# A Helical Minibinder Against Phosphoheptose Isomerase

## The site and its chemical problem

The target is phosphoheptose isomerase from Thermomicrobia, and the binder is a 65-residue minibinder.

Target sequence: MRWTDSPGSPPATADLPGVSVTGKQYHRALTVAIGERRARMDEALAQLGQCAPTLAEVAARVIDVLGSGRKVLVAGNGGSAAEAQHFATELIGRFRREREPYAVVALTADTAALTAIANDYGYQEVFARQVRGLGRRDDLLLLFSTSGESENLVRAASAARQGGLTTVAIVGARPCRLAQQATVTVRVPASEAALVQELHHVVTHLLCEVIEAELARMEATEVVAPPFPLALHGAADKLLEGEG

Starting binder sequence: SKEKERVARELYDAFIKNSDEFFKYAEKYKKSGGIKGRRNFALAKRYLENAITGLTLLTKVLALN

Predicted starting complex, target first:
């Protein structure tokens, strides 16, 4: 139902005051917001280089897991659930290279599993139960979280540790429960949830580039063992031919 | 003959060398999967083929007297 004009106003079908279908009334606020976001992102990206050693360690661990025939499980909540699925998509699909798919599974994608586990065991168990069922020793669990405080992720990390999985947390700048649980923690240099998620998306692409390039390089490197010595084979053949 | 003895000794050495390499990569294969596992398997297979060739030729040469 549309709200109606006050008495003495134009007919009830008139548009809301100050609202344009082009959205001009929002131009100034968005222009200001874009400028503010640019400044904050510029500062955060300038500091993100400090994460490079830790990002390199994460990449190395993921490369080892995938290159050795093990798998990566990925999870997160809300916008970080979307990030987990994006990370998985880039690797089980492809990022920039034509190649075989890599074994990366987002624990956020099976909505039937999510609802069944939440209904029967509680929402705090929706990832931990999947880790127990799907995770194997020496697999890797990758967790995206802006706060690093979500109980379902903390329990997933605990389940992963008990199952012998490496756990990687990608979080914000603040100390958090998840960082205390993880084998390796990436702390992007931001504290506001939206900015943290934007940086997580940058990190995802950086990791995917390095991971994909290295796994492709490993696959393309030709395996060559020396053939049986031709001269020795020939010498044997000559002896056998001469006696025959 | 000296040539037969030389060839037999070299065939034996090739058999032993390739057998050792085969066991090395077979062990690595047992400990690896994925890309690494496929590479280790390919190496083990090639060294086993070489070892079999060496042994086959050796037995034929030794039977020449």
């Amino acid at each position: 139902m549309r709200w109606t004009d006050s008495p003495g106003s134009p007919p009830a079908t008139a548009d809301l005051p100050g609202v344009s279908v082009t959205g001009k009334q929002y131009h100034r606020a968005l222009t200001v917001a874009i400028g503010e976001r640019r400044a904050r992102m510029d500062e955060a990206l300038a500091q993100l280089g400090q994460c490079a050693p830790t990002l390199a360690e994460v990449a190395a661990r993921v490369i080892d897991v995938l290159g050795s025939g093990r798998k990566v499980l990925v999870a997160g909540n809300g916008g970080s659930a979307a990030e987990a699925q994006h990370f998985a998509t880039e690797l089980i699909g492809r990022f920039r290279r034509e190649r075989e798919p890599y074994a990366v599974v987002a624990l956020t994608a099976d909505t039937a599993a999510l609802t069944a586990i939440a209904n029967d065991y509680g929402y705090q168990e929706v990832f931990a139960r999947q880790v127990r069922g799907l995770g194997r020793r020496d697999d890797l669990l990758l967790l995206f979280s802006t706060s690093g405080e979500s109980e379902n992720l903390v329990r997933a990390a605990s389940a992963a540790r008990q199952g012998g999985l490496t756990t990687v947390a990608i979080v914000g700048a603040r100390p958090c429960r998840l960082a205390q649980q993880a084998t390796v923690t990436v702390r992007v240099p931001a504290s506001e949830a939206a900015l943290v998620q934007e940086l997580h998306h940058v990190v995802t692409h950086l990791l995917c580039e390095v991971i994909e390039a290295e796994l492709a390089r490993m696959e393309a490197t030709e395996v060559v063992a020396p053939p049986f010595p031709l001269a020795l084979h020939g010498a044997a053949d000559k002896l056998l031919e001469g006696e025959g | 003959s000296k040539e037969k003895e030389r060839v037999a000794r070299e065939l034996y050495d090739a058999f032993i060398k390739n057998s050792d390499e085969f066991f090395k990569y077979a062990e690595k294969y047992k400990k690896s999967g994925g890309i690494k596992g496929r590479r280790n398997f390919a190496l083990a297979k090639r060294y086993l083929e070489n070892a079999i060739t060496g042994l086959t030729l050796l037995t034929k040469v030794l039977a020449l007297n």

The target site combines three kinds of surface. One helix offers a mostly greasy strip of L232, A236, L239 and L240. A loop from T221 to P229 mixes nonpolar side chains with backbone groups able to hydrogen bond. Around G67 and S68 there is more accessible backbone, flanked by two acids, D64 and E219. A binder must cover the grease without leaving the polar groups unsatisfied.

The starting design meets this with two helices. Binder helix 1 lays E3, V7, E10, L11 and A14 along the target's greasy strip and F228. Binder helix 2 runs from I35, near G67, past the loop to V61, near L240. All structures and outcomes here are a structure prediction model's output; no experiment has tested them.

Each design below is compared with the running best, which it replaces only if its predicted binding is stronger.

## The G67 contact and the first helix

The first design carried the substitutions K4M, I35Q and L57H. Its modelled interaction was much weaker, so the starting design remained the running best. I35 had lain against L215, M218 and E219 of the target while its backbone bonded to that of G67; L57 had covered F228, H233 and A236; K4 had only grazed L239. The new complex was not placed confidently, so its contacts cannot be read. Polar side chains replacing two greasy ones may be part of the reason, but the three changes cannot be separated.

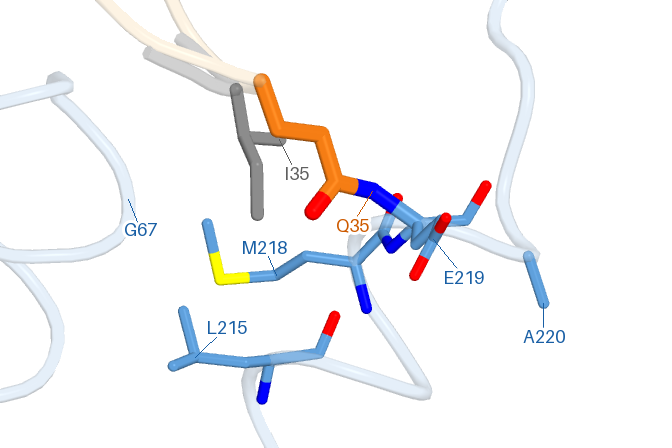
I35Q beside target residues G67, L215, M218 and E219, with the old side chain in gray, the new one in orange and the target's residues in blue. Dashes in these pictures mark polar contacts in a single prediction; the description keeps to bonds found in a majority of the models.

The next design made one substitution, L11W, in the middle of helix 1. It was computed to be unfavorable, and L11 stayed. The leucine had touched F228 and L232 of the target. Tryptophan is also nonpolar but much bulkier, so size is the likelier problem, though the model gave no dependable position for it.

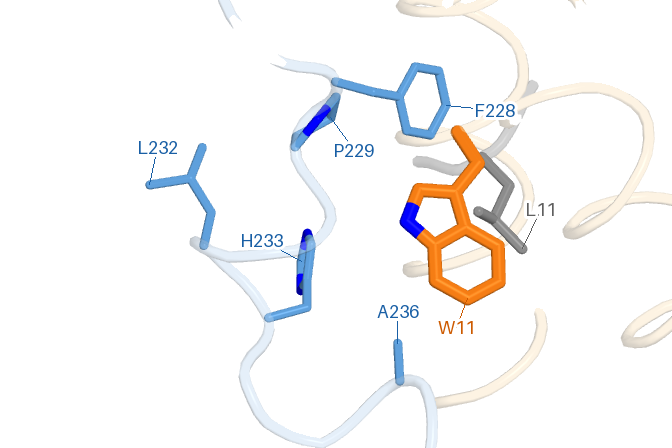
L11W near target residues F228, L232 and A236.

E10S, one turn toward the start of helix 1, left the predicted binding about the same, and E10 was retained. Both the glutamate and the much smaller serine touched L232 of the target. The glutamate's charge and length therefore seem to matter little here.

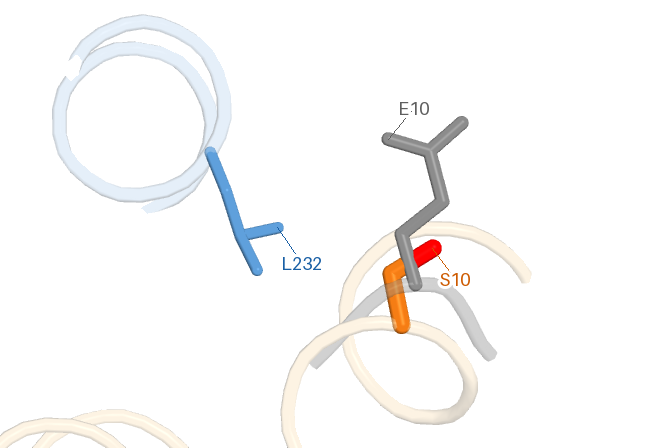
E10S facing target residue L232.

E3D, near the start of the same helix, also made almost no difference to the modelled interaction; E3 was retained. Aspartate keeps the charge but is shorter, and the contact with the target's L239 shrank to a marginal one. That contact probably contributes little.

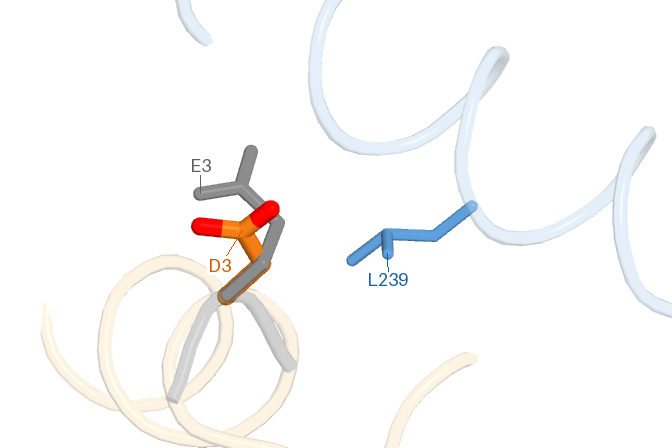
E3D facing target residue L239.

The next design combined V7I, A14V and I35R. The modelled interaction became much weaker, and none of the three was kept. V7 had rested on A236 and L239 of the target, A14 on F228, and I35 on the patch beside G67. No reliable new contacts were predicted. Placing a charged arginine where I35 met L215 and M218 is a plausible cause, but the design does not isolate it.

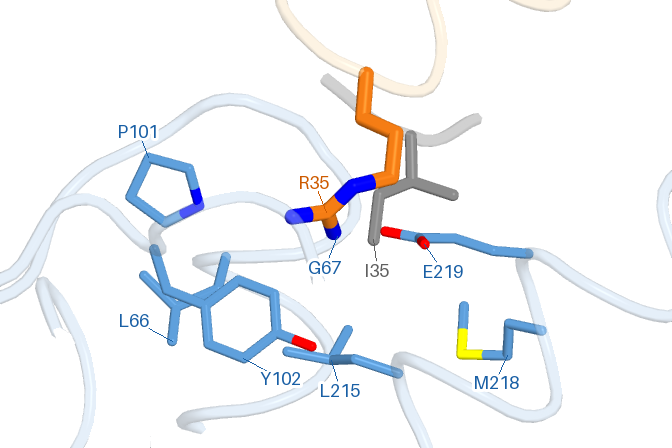
I35R near target residues G67, L215, M218 and E219.

E10Y, K36L and L57T came next, and together they were computed to be strongly unfavorable; the starting design still stood. K36 had formed a salt bridge with the target's D64, which leucine, having no charge, cannot do. L57T also replaced a greasy side chain with a smaller, more polar one. The binding pose was again uncertain, so the loss cannot be divided among the three.

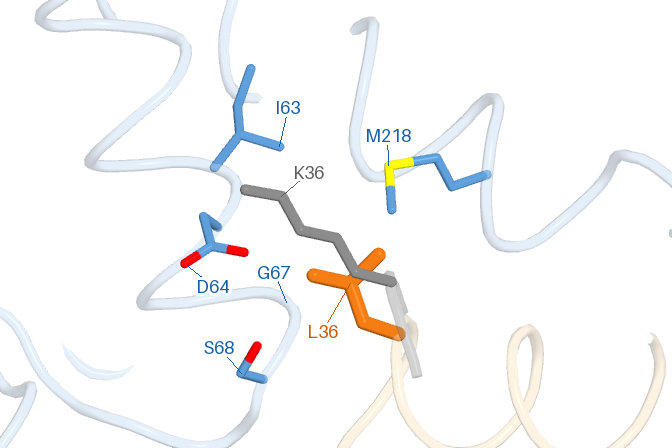
K36L near target residues D64, G67 and M218.

## The F228 loop and the middle of both helices

A14E on helix 1 was joined with R46Q and N50Q on helix 2. The modelled interaction became stronger, and all three substitutions entered the running best. E14 touched P229 as well as F228 of the target. Q46 kept R46's contact with A225 and added side-chain hydrogen bonds to the backbone of V223 and A225. Q50 preserved N50's bonds to the backbone of P226 and F228 and also reached P227. Glutamine's polar, uncharged side chain seems well matched to this exposed backbone, although no single change can claim the gain.

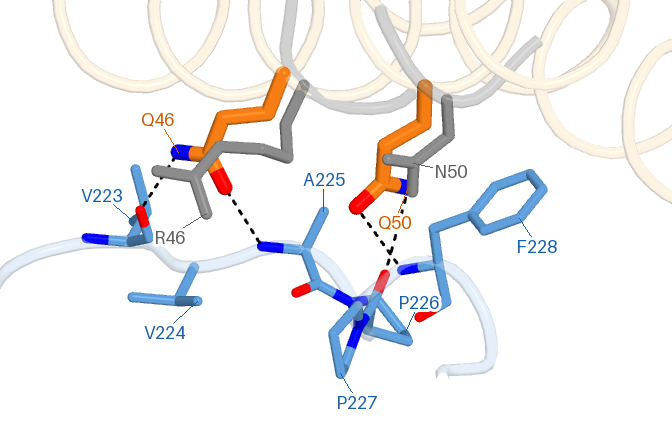
R46Q and N50Q along the target loop, near V223, A225, P226, P227 and F228.

On this new background, E10M, G34K and V61A were tried together. Predicted binding fell sharply, and the running best was unchanged. M10 still touched L232, and K34 formed a salt bridge with the target's E100. However, the backbone bond between I35 and G67 disappeared, and V61's contact with L240 dwindled when the smaller alanine took its place. The new salt bridge evidently did not make up for the losses, whichever substitution caused them.

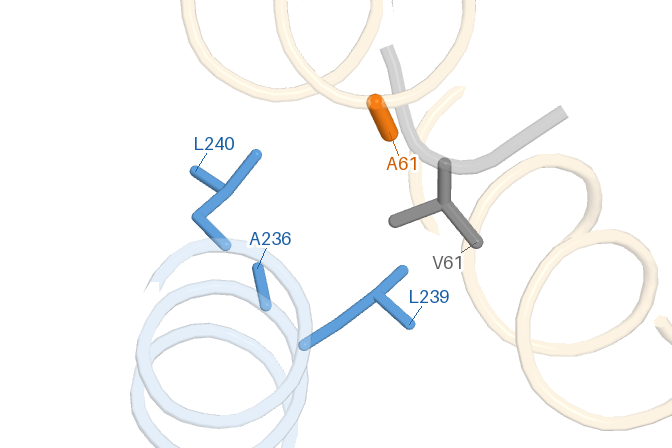
V61A near target residues A236, L239 and L240.

E10D, R39M and L43I followed. This design was computed to be unfavorable, and R39 and L43 stayed, as did E10. D10 kept its contact with L232. R39 had used its side chain to bond to the backbone of M218 and T221; methionine, which is nonpolar, kept only the contact with V223. I43 lost L43's contact with A225. The missing hydrogen bonds may explain much of the drop, but L43I may also have contributed.

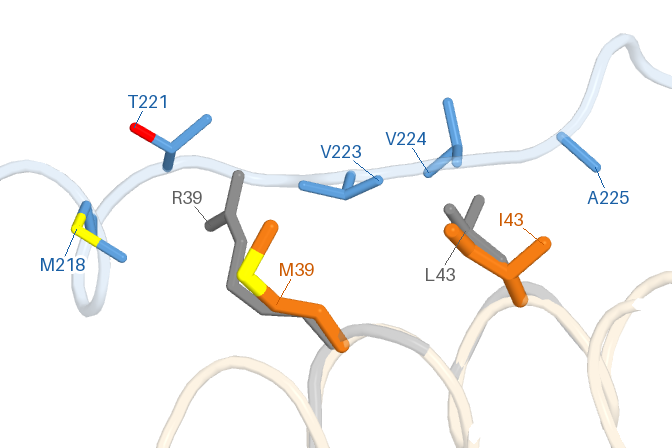
R39M and L43I near target residues M218, T221, V223 and A225.

## Position 39, beside M218 and V223

R39Q was tested alone. It strengthened the modelled interaction and joined the running best. Q39 kept the side-chain bond to the backbone of M218 and the contact with V223, but gave up the bond to T221. The contacts alone do not explain a gain; perhaps an uncharged polar group simply suits this spot better than a charged one.

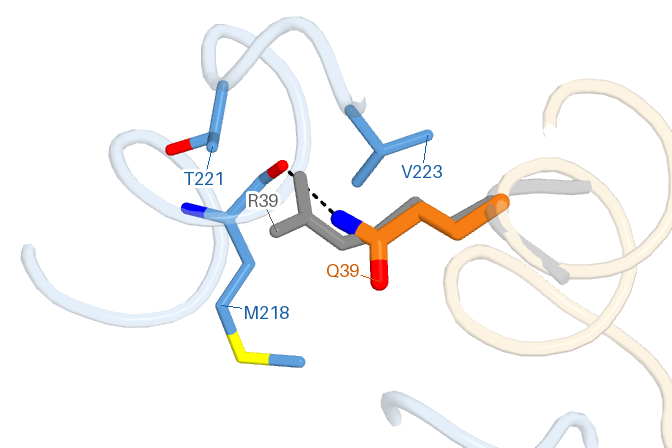
R39Q near target residues M218, T221 and V223.

V7P, E14T and L57V were then combined. The outcome was a large predicted loss, and the running best was kept. P7 no longer touched A236, T14 exchanged P229 for L232, and V57 only brushed A236, having lost F228 and H233. L11, T53 and V61 also lost contacts, while K4 gained a salt bridge with the target's E243. Proline tends to disrupt helices, which could account for the wider damage, but the other two changes confound that reading.

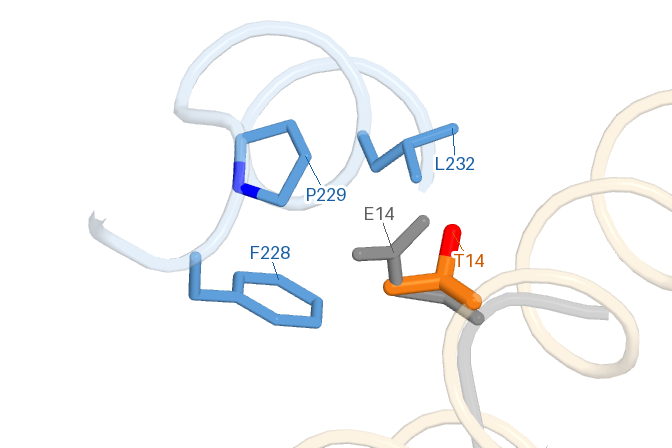
E14T near target residues F228, P229 and L232.

E10F, Q39I and K60R made up the next design. It, too, was computed to be strongly unfavorable, leaving Q39 in place. Isoleucine cannot make Q39's side-chain hydrogen bond to M218. The model settled on no trustworthy arrangement, however, and the roles of F10 and R60 remain open.

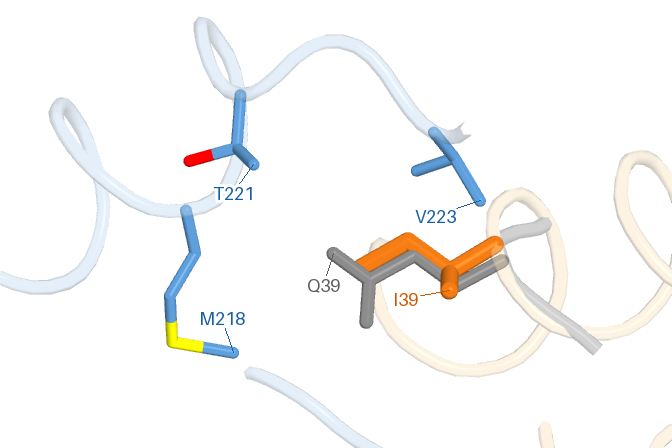
Q39I near target residues M218, T221 and V223.

## The S68 loop and the far ends of the helices

E10Q, E14Q and L64I were introduced together. The predicted binding hardly moved, so the running best did not change. Q10 still touched L232; Q14 held F228 and P229 and added L232; I64 kept L239, L240 and E243 of the target. Removing two negative charges cost little here, which suggests that neither charge is essential.

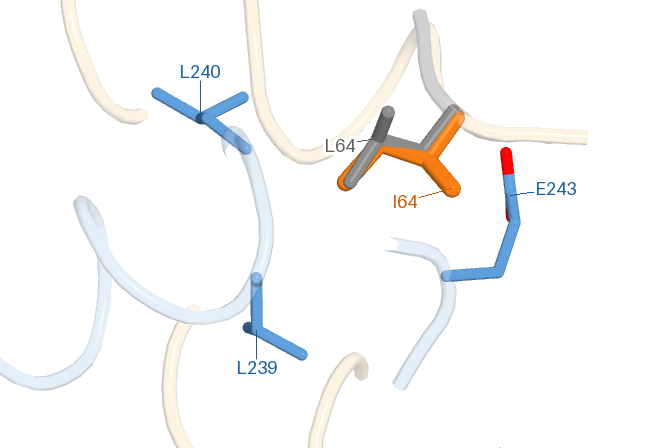
L64I near target residues L239, L240 and E243, in the design that also carried E10Q and E14Q.

K30R, S32T and L64I came next. The modelled interaction became stronger, and all three were carried forward. R30, like K30, made no steady contact with the target. T32 rested against S68, which S32 had only just reached, perhaps because of threonine's extra methyl group. I64 kept L239 and L240 but lost E243, while V61 gained A236. That V61 contact had also appeared in the previous design without a gain, so it is a weak explanation.

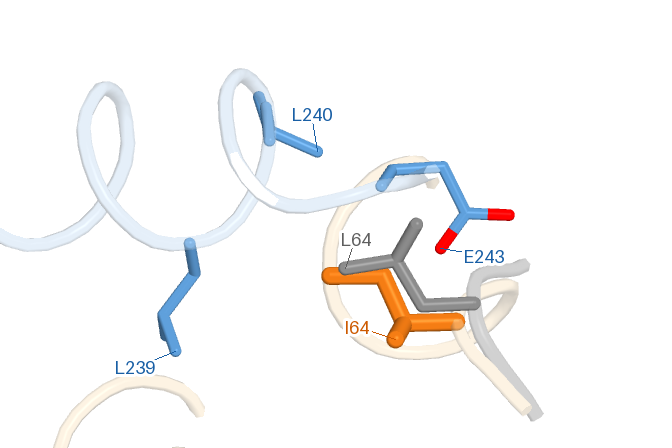
L64I near target residues L239, L240 and E243, in the design that also carried K30R and S32T.

V7I, now on its own, left predicted binding about level, and V7 stayed. I7 held A236 and L239 and added A235, while K4 gained L239 and V61 lost A236. The slightly larger greasy side chain appears to be tolerated without offering a clear benefit.

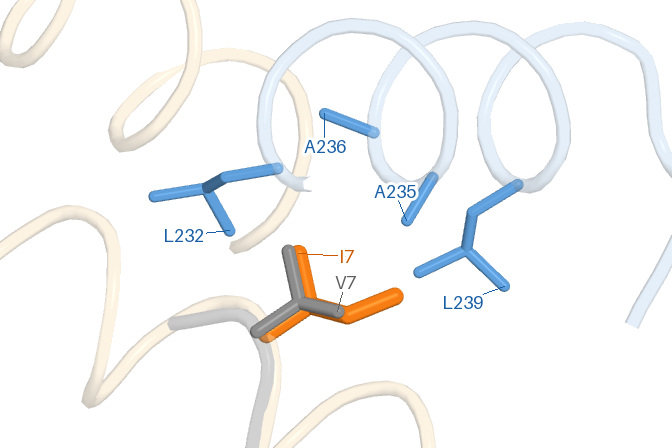
V7I near target residues A235, A236 and L239.

The last design combined E10L, L43Q and T53A. Its modelled interaction was much weaker, and the running best stood. L10 still touched L232. Q43 gained a side-chain hydrogen bond to the backbone of V224 but lost greasy contact with V224 and A225. A53 no longer reached F228, and Q46, Q50 and V61 each lost a contact. Swapping grease for polarity at position 43 may have hurt, but the design cannot show this by itself.

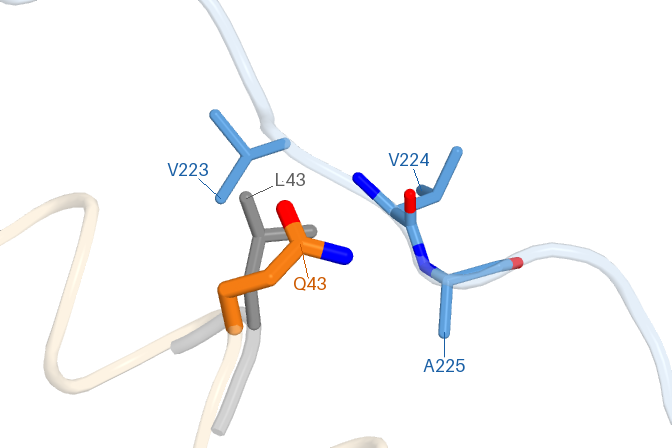
L43Q near target residues V223, V224 and A225.

## The final design

The overall best is the starting design with A14E, K30R, S32T, R39Q, R46Q, N50Q and L64I. Its predicted binding is far stronger than the starting design's, and its modelled interface is confident.

Final binder sequence: SKEKERVARELYDEFIKNSDEFFKYAEKYRKTGGIKGRQNFALAKQYLEQAITGLTLLTKVLAIN

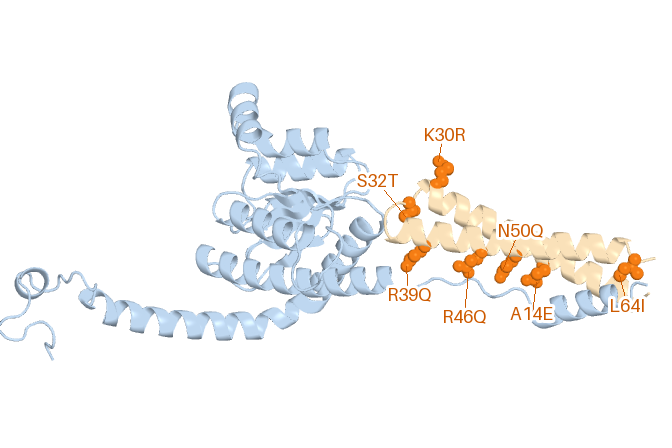
The whole final complex, with the target in pale blue, the binder in pale orange, and the side chains that differ from the start as orange spheres.

## What this target wants from a binder

Beside G67, the predictions favor a greasy I35 and a positively charged K36, which pairs with the target's D64. Polar or charged replacements at 35, and an uncharged one at 36, appeared only in much weaker designs, always with other changes.

Along the target loop, they favor uncharged polar side chains that bond to its backbone: Q39, Q46 and Q50. Only R39Q was tested alone; nonpolar side chains at 39 appeared only in weaker designs. L43 is best left greasy, with the same doubt about combined changes.

Against the target's greasy helix, leucine at 11 is preferred to bulky tryptophan, a result seen in isolation. L57 should probably stay too, since histidine, threonine and valine all came with large losses, though never alone. V7 tolerates isoleucine; proline there is a risk. Positions 3 and 10 are forgiving of small polar changes, but large nonpolar side chains at 10 occurred only in much weaker combinations.

The broader lesson is to match grease with grease, give exposed backbone a polar partner, and not count contacts as if they were equal: several designs gained a bond or a salt bridge and were still predicted to bind less well.